Binder design against the ECs1072 family phage-associated protein

A methionine, set between a lysine and a glycine in a loop, marks the site on this target, an ECs1072 family phage-associated protein from Enterobacterales. Helices beside the loop complete the surface. The binder is a helical miniprotein of 94 residues.

Target sequence: MRHVKYSDLYQAHLDTIHEVRAIPKMGLVSRDDLDQVKNRAVLLTTLDVVLAIHRQEHGSAFNPLQGKAALSHLLLQLYNWSGDQVRALSLEDILIALQKKLDIKNQPQSYRNFLDEIHANTFIVAFDDFINEEWNPNHSKEYLLMPAE

Starting binder: SDLVKKLFELLKENNAMGPIDVEDHKRMVEIVRNPKVSDDEVFDELVKILSDFALYRSEEALKEILDFLKKIKKEENFREIVLEFLEEIKKQNQ

Folding the sequences together gives this model.
């Protein structure tokens, strides 16, 4: 059985976004600020899920596609971009390039169930920009634990 | 009061403290102060506000928080305790 901690991963993204955007983590916050943080956290959690699945499907004992290697491999398959080109991408560029892969309908049922539990469809207000520091790729290592093969 | 402090301690221990929508807070204060709203209705609305924080917590943590809220509901000064709690949340922005 896969050991997956979607809620812990989502919470880690919330914490990072609150910090980067200087939106209070406690006390009174506007509805728009809360929705923007939650909306971005869902997007970044989905990115981590997409990369974890790709790592599971294409990694090997000799090259497990750890860290950003899964991103590089995915973009190579989709667009023939080199590792150097991928390393130069902003967070915005990555999310635009992967917009189809990030569609919630393409995600595993277990993740879609999690999104339903948190009522993710109600987080309809998005930030109008991206800050690269909003995404910490290391969060997925702790919370998307895959069985060894 | 001691009960408000204990509620905050309980929420912090369970990692169930989070931000609250400013309009939800305002509405909750109005509900608590309205004598036409029953204590049962006040309790239910408070639970709704706090459940967003505990949505992805353990069932044990959620039960512990709910049981403590039921203890607070039994107090003769229930509404004063709730107002104190809501005021203390407002101070978290400091």
């Amino acid at each position: 059985m896969r050991h997956v901690k979607y809620s812990d991963l989502y919470q880690a993204h919330l914490d990072t976004i609150h910090e980067v955007r200087a939106i209070p983590k406690m006390g009174l916050v506007s509805r728009d600020d809360l929705d923007q943080v939650k909306n971005r956290a869902v997007l970044l959690t989905t990115l981590d899920v997409v990369l974890a699945i790709h790592r599971q499907e294409h990694g090997s004992a000799f090259n497990p596609l750890q860290g950003k290697a899964a991103l590089s491999h995915l973009l190579l398959q989709l667009y023939n971009w080199s590792g150097d080109q991928v390393r130069a991408l902003s967070l915005e560029d990555i999310l635009i390039a992967l917009q189809k892969k990030l569609d919630i309908k393409n995600q595993p049922q277990s993740y879609r169930n999690f999104l339903d539990e948190i009522h993710a469809n109600t987080f309809i207000v998005a930030f109008d920009d991206f800050i690269n520091e909003e995404w910490n790729p290391n969060h997925s290592k702790e919370y998307l634990l895959m069985p060894a093969e | 009061s001691d009960l408000v402090k204990k509620l905050f301690e309980l929420l912090k221990e369970n990692n169930a403290m989070g931000p609250i929508d400013v309009e939800d807070h305002k509405r909750m204060v109005e509900i608590v102060r309205n004598p036409k709203v029953s204590d049962d209705e006040v309790f239910d609305e408070l639970v709704k506000i706090l459940s967003d924080f505990a949505l992805y917590r353990s069932e044990e943590a959620l039960k512990e928080i709910l049981d403590f809220l039921k203890k607070i509901k039994k107090e003769e000064n229930f509404r004063e305790i709730v107002l104190e709690f809501l005021e203390e949340i407002k101070k978290q922005n400091q």

Every structure here is a computed model, and every effect on binding is judged from the modelled interface rather than measured.

The target's loop runs from Pro24 to Val29. At the start, the binder's Ile20 and Val22 form backbone hydrogen bonds with it, the binder's last helix rests against it, and the binder's Asp21 and Asp24 form salt bridges with target Arg31. Mutations are always in the binder, and each trial builds on and is compared with the current lead, initially the starting design.

The first trial changes phenylalanine 53 to tyrosine in the third helix, where the phenylalanine has no steady target contact. The variant is thought to leave the binder better able to bind, and it becomes the lead. Tyr53 packs against target Leu14, Leu34 and Lys38, with hydrogen bonds to His18 and, through its backbone, Gln11. The added hydroxyl probably helps seat the ring on a surface that mixes polar and hydrophobic groups.

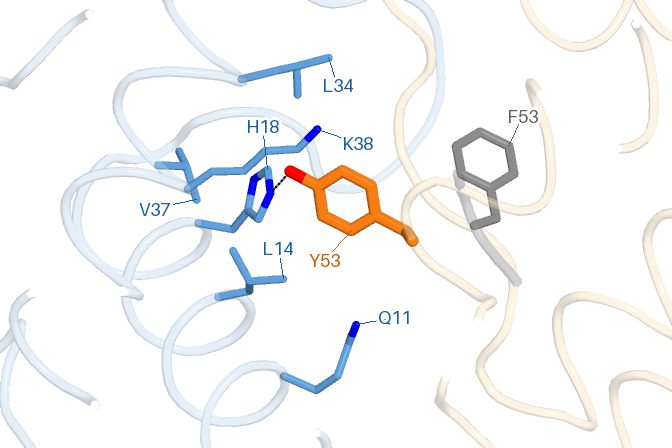
Phenylalanine 53 to tyrosine, with the old side chain gray, the new one orange, and target residues including Gln11, Leu14, His18, Leu34 and Lys38 blue. In every panel, a dashed line is a polar contact in that particular model; some don't hold up in repeat predictions, and the text doesn't count them.

Next come aspartate 21 to proline and isoleucine 89 to serine. Asp21, in a loop, pairs with target Arg31, while Ile89, in the last helix, packs on Gly27 and Leu28. The predicted call is reduced binding, so neither is kept. Pro21 trades the salt bridge for packing on target Arg31 and Leu34, and Ser89 only grazes Gly27. Either loss could be responsible.

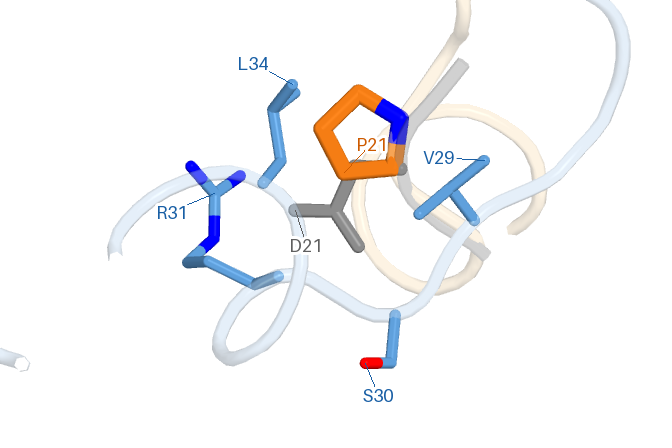
Aspartate 21 to proline, with target Val29, Ser30, Arg31 and Leu34.

Aspartate 21 to proline is then paired with glycine 18 to alanine, at a loop position that only brushes target Lys25, Met26 and Gly27. The takeaway from the model is that binding improves, and both mutations are carried forward. Ala18 forms backbone hydrogen bonds with target Lys25 and Gly27 and packs on Met26. Pro21 again meets Arg31 and Leu34, and binder Met17 gains Leu14, His18 and Lys25. Both mutations restrict backbone motion and may hold the loop in a pairing shape, though neither is isolated. The serine now looks the likelier cause of the previous decline.

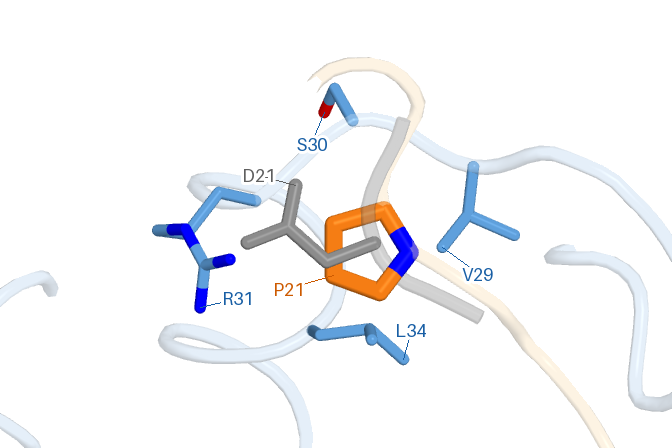
Aspartate 21 to proline beside the target's Val29, Ser30, Arg31 and Leu34.

The following trial combines aspartate 52 to glutamate, lysine 74 to serine and glutamine 92 to methionine. Asp52, in the third helix, forms a salt bridge with target Lys38, Lys74 has no steady contact, and Gln92, in the last helix, packs on Met26. The variant is predicted to bind less strongly than the current lead and is dropped. The pose shifts: Met92 reaches target Met26 and Gly27, but Glu52 hardly meets Arg31 or Lys38, and binder Met17 loses its packing. Ser74 stays off the interface. The cost cannot be assigned to one mutation.

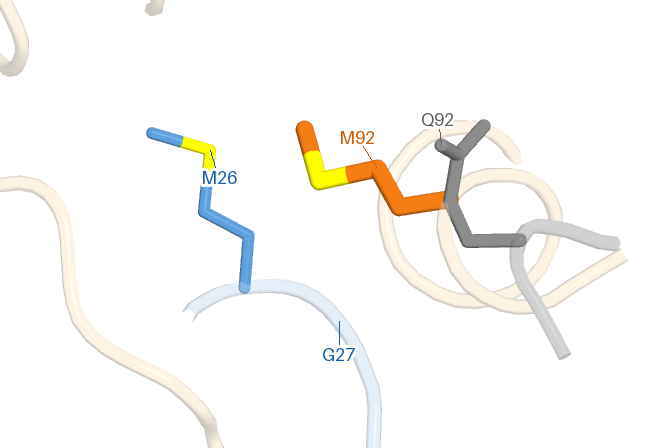
Glutamine 92 to methionine, with target Met26 and Gly27.

Aspartate 52 to glutamate is now tested alone, lengthening the partner of target Lys38. It makes for a worse predicted binder and is not kept. Glu52 forms salt bridges with both Arg31 and Lys38, yet binder Met17 again leaves target Leu14, His18 and Lys25. In this background, the extra charge pairing may not repay the lost packing.

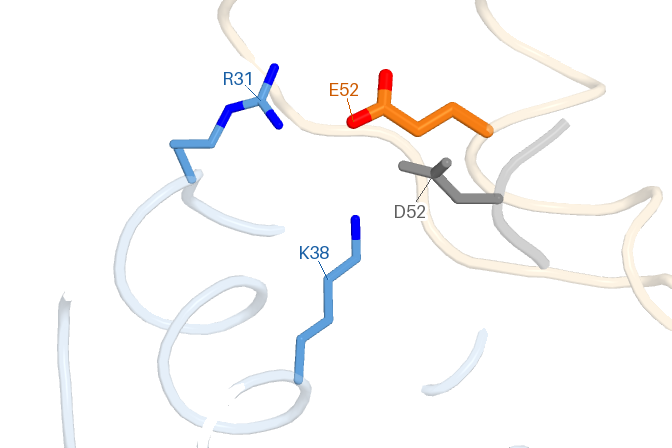
Aspartate 52 to glutamate, with target Arg31 and Lys38.

In the last helix, one trial makes isoleucine 89 to phenylalanine, lysine 90 to phenylalanine and asparagine 93 to alanine. Ile89 packs on target Gly27, Lys90 on Leu28, and Asn93 on both, with a hydrogen bond to the Leu28 backbone. The variant is thought to be far less able to bind, and the lead stands. All the replacements still touch the target loop, but Ala93 cannot make that hydrogen bond, and binder Met17 swaps its previous partners for Met26. The missing bond or the added bulk could be to blame.

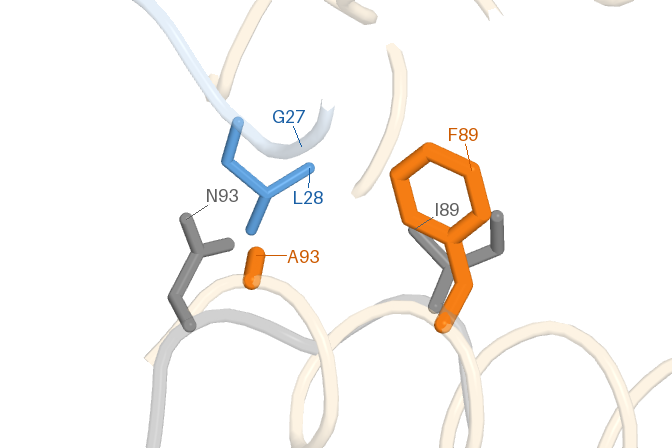
Asparagine 93 to alanine and isoleucine 89 to phenylalanine near target Gly27 and Leu28, with the old binder overlaid on the new pose.

Histidine 25 to isoleucine alters a second-helix residue that packs on target Leu28. The predicted call is sharply reduced binding, and the mutation is discarded. The model cannot place this binder with confidence, so the contacts offer no explanation. Isoleucine might seem a natural partner for leucine, but histidine's shape or polarity may matter more here.

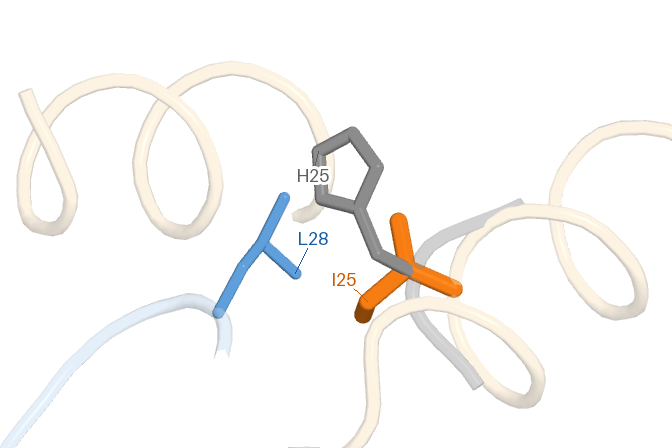
Histidine 25 to isoleucine, with target Leu28.

Proline 19 to alanine removes a loop ring that rests against target His18, Lys25, Val29 and Leu34. The computed takeaway is that binding deteriorates, so the proline stays. Ala19 gains a backbone hydrogen bond with Lys25 but no longer reaches His18 or Leu34, and binder Tyr53 loses Lys38. The ring probably both fills this space and stiffens the loop.

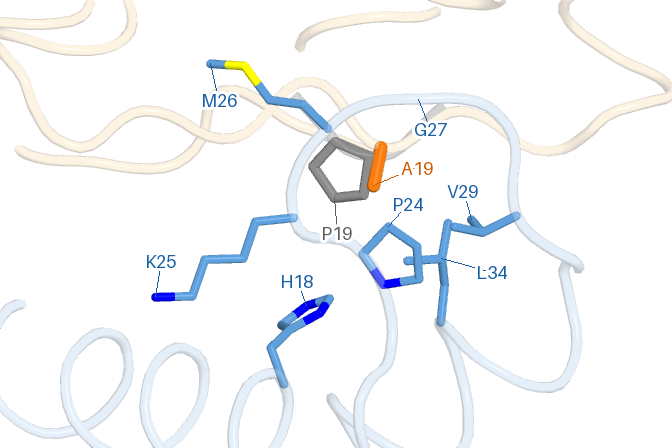
Proline 19 to alanine among target residues including His18, Lys25, Val29 and Leu34.

Proline 19 to asparagine puts a polar group into the same space. This variant is expected to bind far less strongly than the current lead and is set aside. Asn19 hydrogen-bonds to the backbone of target Pro24 and Lys25 and packs on Lys25, Met26, Val29 and Leu34, but the His18 contact goes, as does binder Tyr53's contact with Lys38. Again, new hydrogen bonds seem a poor substitute for proline's shape and rigidity.

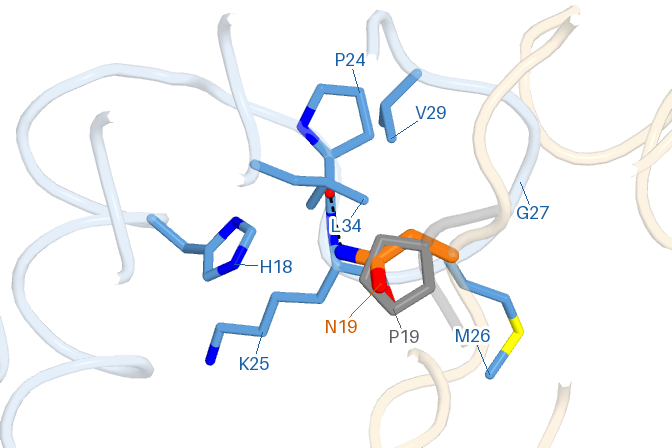
Proline 19 to asparagine, with the target loop from Pro24 to Gly27 and nearby His18, Val29 and Leu34.

The next trial joins leucine 11 to phenylalanine, methionine 17 to asparagine and aspartate 52 to glutamate. Leu11, in the first helix, has no steady contact, loop residue Met17 packs on target Leu14, His18 and Lys25, and Asp52 pairs with Lys38. The combination makes for a better predicted binder and becomes the lead. Phe11 remains off the target, Asn17 lies against Lys25 and Met26, and Glu52 holds Lys38 through a salt bridge and a backbone hydrogen bond. Binder Leu55 takes over the patch Met17 vacates, although binder Arg57 loses a salt bridge with target Asp15. That handover may explain why the glutamate is acceptable now, but no single mutation can be credited.

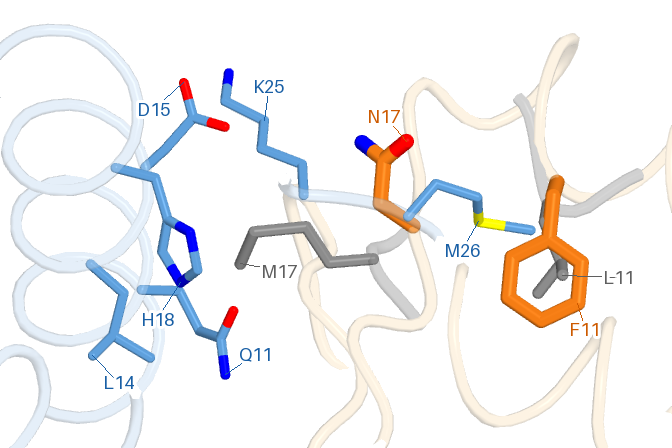
Methionine 17 to asparagine and leucine 11 to phenylalanine, with target residues including Leu14, His18, Lys25 and Met26.

Proline 19 to valine, glutamate 59 to lysine and lysine 90 to proline follow together. Pro19 packs on target His18, Lys25 and Leu34, Glu59 in the fourth helix hydrogen-bonds to Ser7, and Lys90 touches Leu28. The variant is thought to be much less able to bind and is not adopted. Val19 misses target His18, Lys59 lets go of Ser7, and binder Leu55 loses His18 and Lys25. Pro90 still touches Leu28, but proline tends to disrupt helices. Any of these could contribute.

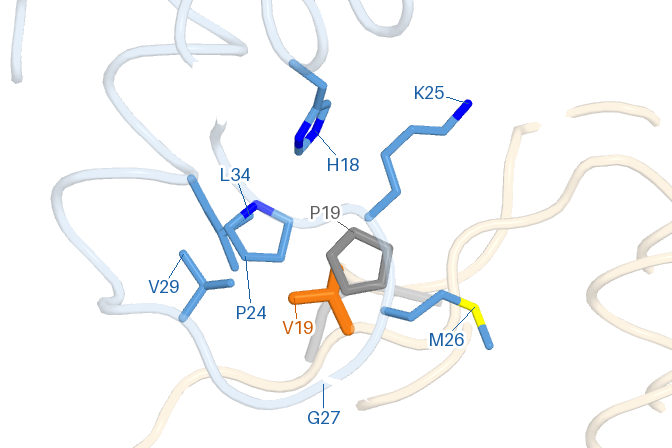
Proline 19 to valine, with target residues including His18, Lys25, Met26, Val29 and Leu34.

Serine 58 to tyrosine enlarges a loop residue that just skims target Asp8. The predicted call is weaker binding, and the lead is unchanged. Tyr58 does pack on Asp8, but binder Leu55 loses target His18 and Lys25, and Glu52 loses its backbone hydrogen bond to Lys38. Fitting the ring at this edge may pull more useful contacts out of place.

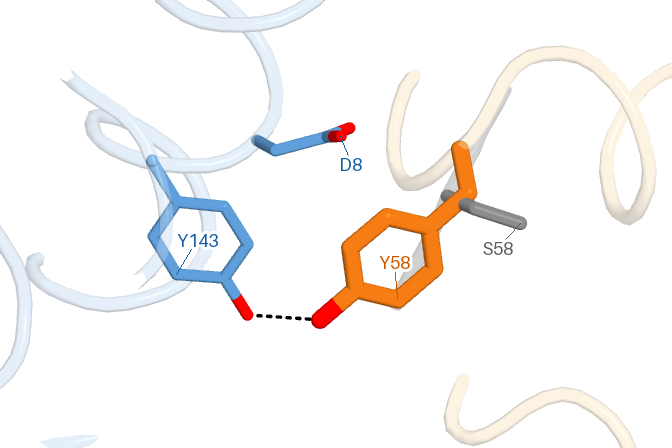
Serine 58 to tyrosine, with target Asp8 and Tyr143.

Leucine 55 to glutamate puts a charge on the loop residue covering target Leu14, His18 and Lys25. The modelled takeaway is that binding deteriorates, so the leucine is retained. Glu55 stays on Leu14 and His18 and hydrogen-bonds to the histidine, but Lys25 is lost, along with binder Tyr53's contact with Lys38 and Glu59's bond to Ser7. This patch probably prefers hydrophobic cover to a partly buried charge.

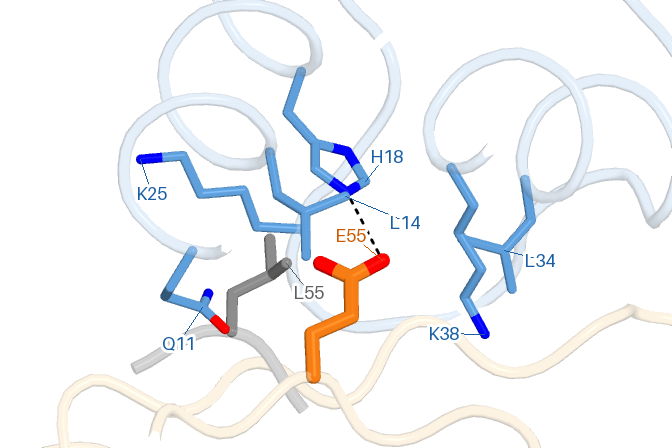
Leucine 55 to glutamate, with target residues including Leu14, His18 and Lys25.

Another trial combines histidine 25 to phenylalanine, glutamate 59 to glutamine and asparagine 93 to phenylalanine. His25 packs on target Leu28, Glu59 bonds to Ser7, and Asn93 touches Gly27 and bonds to the Leu28 backbone. The variant is predicted to bind far less strongly than the current lead and is dropped. Phe25 and Phe93 keep the packing, but the hydrogen bonds from positions 59 and 93 disappear, as does binder Ala18's bond with target Lys25. These polar links may help align the binder, though the mutations are not separated.

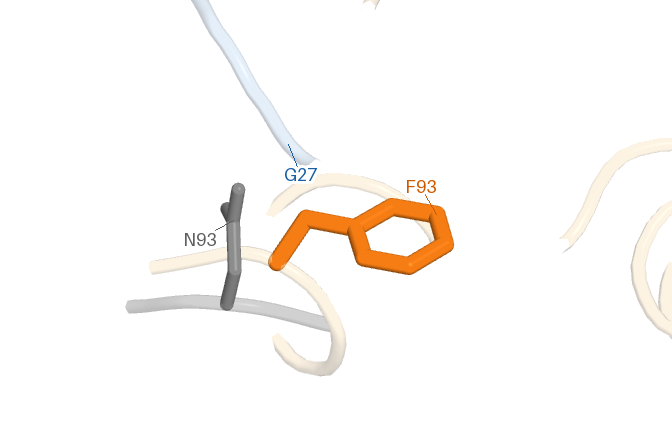
Asparagine 93 to phenylalanine near target Gly27, with the old binder overlaid on the new pose.

Phenylalanine 11 to leucine and glutamate 52 to aspartate restore starting residues, alongside leucine 55 to lysine. Phe11 has no steady contact, Glu52 holds target Lys38, and Leu55 covers Leu14, His18 and Lys25. The set makes for a much worse predicted binder and is not kept. Leu11 reaches target Met26, but Asp52 scarcely touches Lys38 and Lys55 has no steady partner. Binder Tyr53, Tyr56 and Glu59 also lose hydrogen bonds. This fits a dislike of charge at position 55, although the reversions may share the cost.

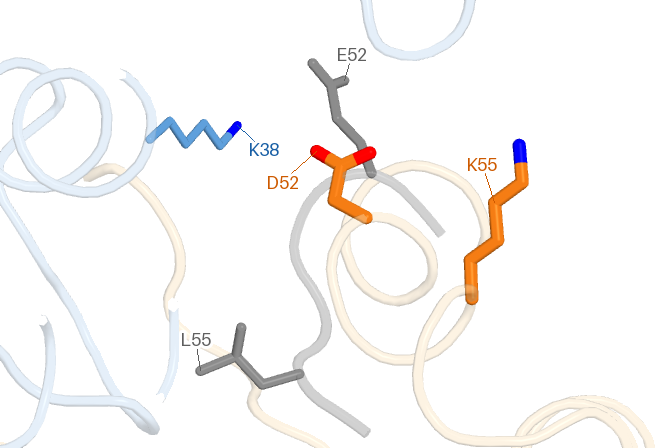
Leucine 55 to lysine and glutamate 52 to aspartate, with target Lys38 and the old binder overlaid on the new pose.

Tyrosine 56 to proline replaces a loop residue that packs on target Gln11 and bonds to it through its own backbone. The variant is thought to be far less able to bind, and the tyrosine stays. Pro56 has no steady contact, binder Leu55 loses target Leu14 and His18, and Pro19 loses His18. Proline lacks a backbone NH and restricts the chain, so it probably bends this loop away from the target helix.

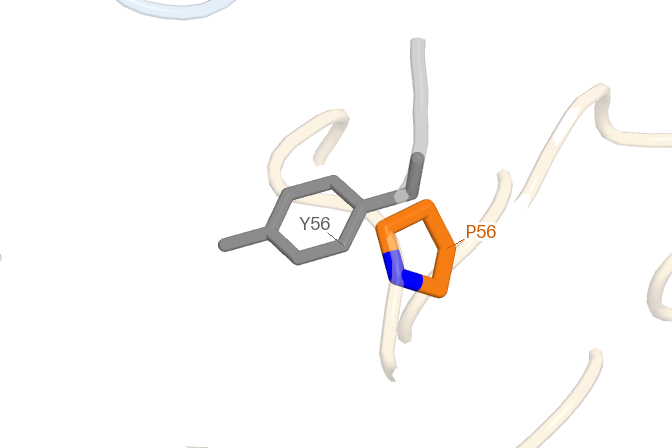
Tyrosine 56 to proline, with the old binder overlaid on the new pose and no target residue near enough to draw.

The best design overall is the lead from the tenth trial. It carries Phe11, Asn17, Ala18, Pro21, Glu52 and Tyr53, has a confidently modelled interface, and is predicted to bind far better than the start.

Final binder: SDLVKKLFELFKENNANAPIPVEDHKRMVEIVRNPKVSDDEVFDELVKILSEYALYRSEEALKEILDFLKKIKKEENFREIVLEFLEEIKKQNQ

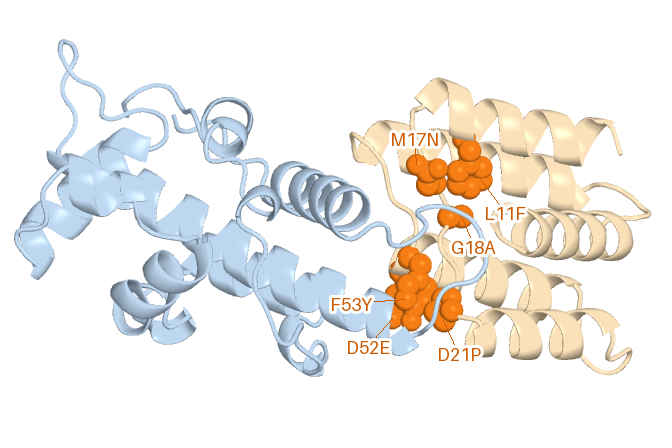
The final complex, with the target pale blue, the binder pale orange, and side chains that differ from the start as orange spheres.

The predictions favor a binder that pairs its backbone with the target loop, through Ala18, Ile20 and Val22 against target Lys25, Gly27 and Val29. That segment appears to need compact, stiff residues, above all Pro19, and does well with Ala18 and Pro21 together. Around target Leu28, the models favor keeping binder His25, Ile89, Lys90 and Asn93, with the clearest evidence for the histidine.

On the target's helices, they favor a tyrosine at binder position 53, against Leu34 and Lys38, and hydrophobic cover for Leu14 and His18, finally supplied by Leu55. Binder Tyr56 holds Gln11, while acidic residues at 24, 52 and 59 meet Arg31, Lys38 and Ser7. Glutamate at 52 is favored only in the company of Phe11 and Asn17.

The predictions argue against replacing Pro19 or His25, adding charge at 55, placing proline at 56 or bulk at 58, and, less certainly, giving up the hydrogen bonds at 59 and 93. A new contact at the mutated residue often comes with losses elsewhere, so each mutation is best judged across the whole interface.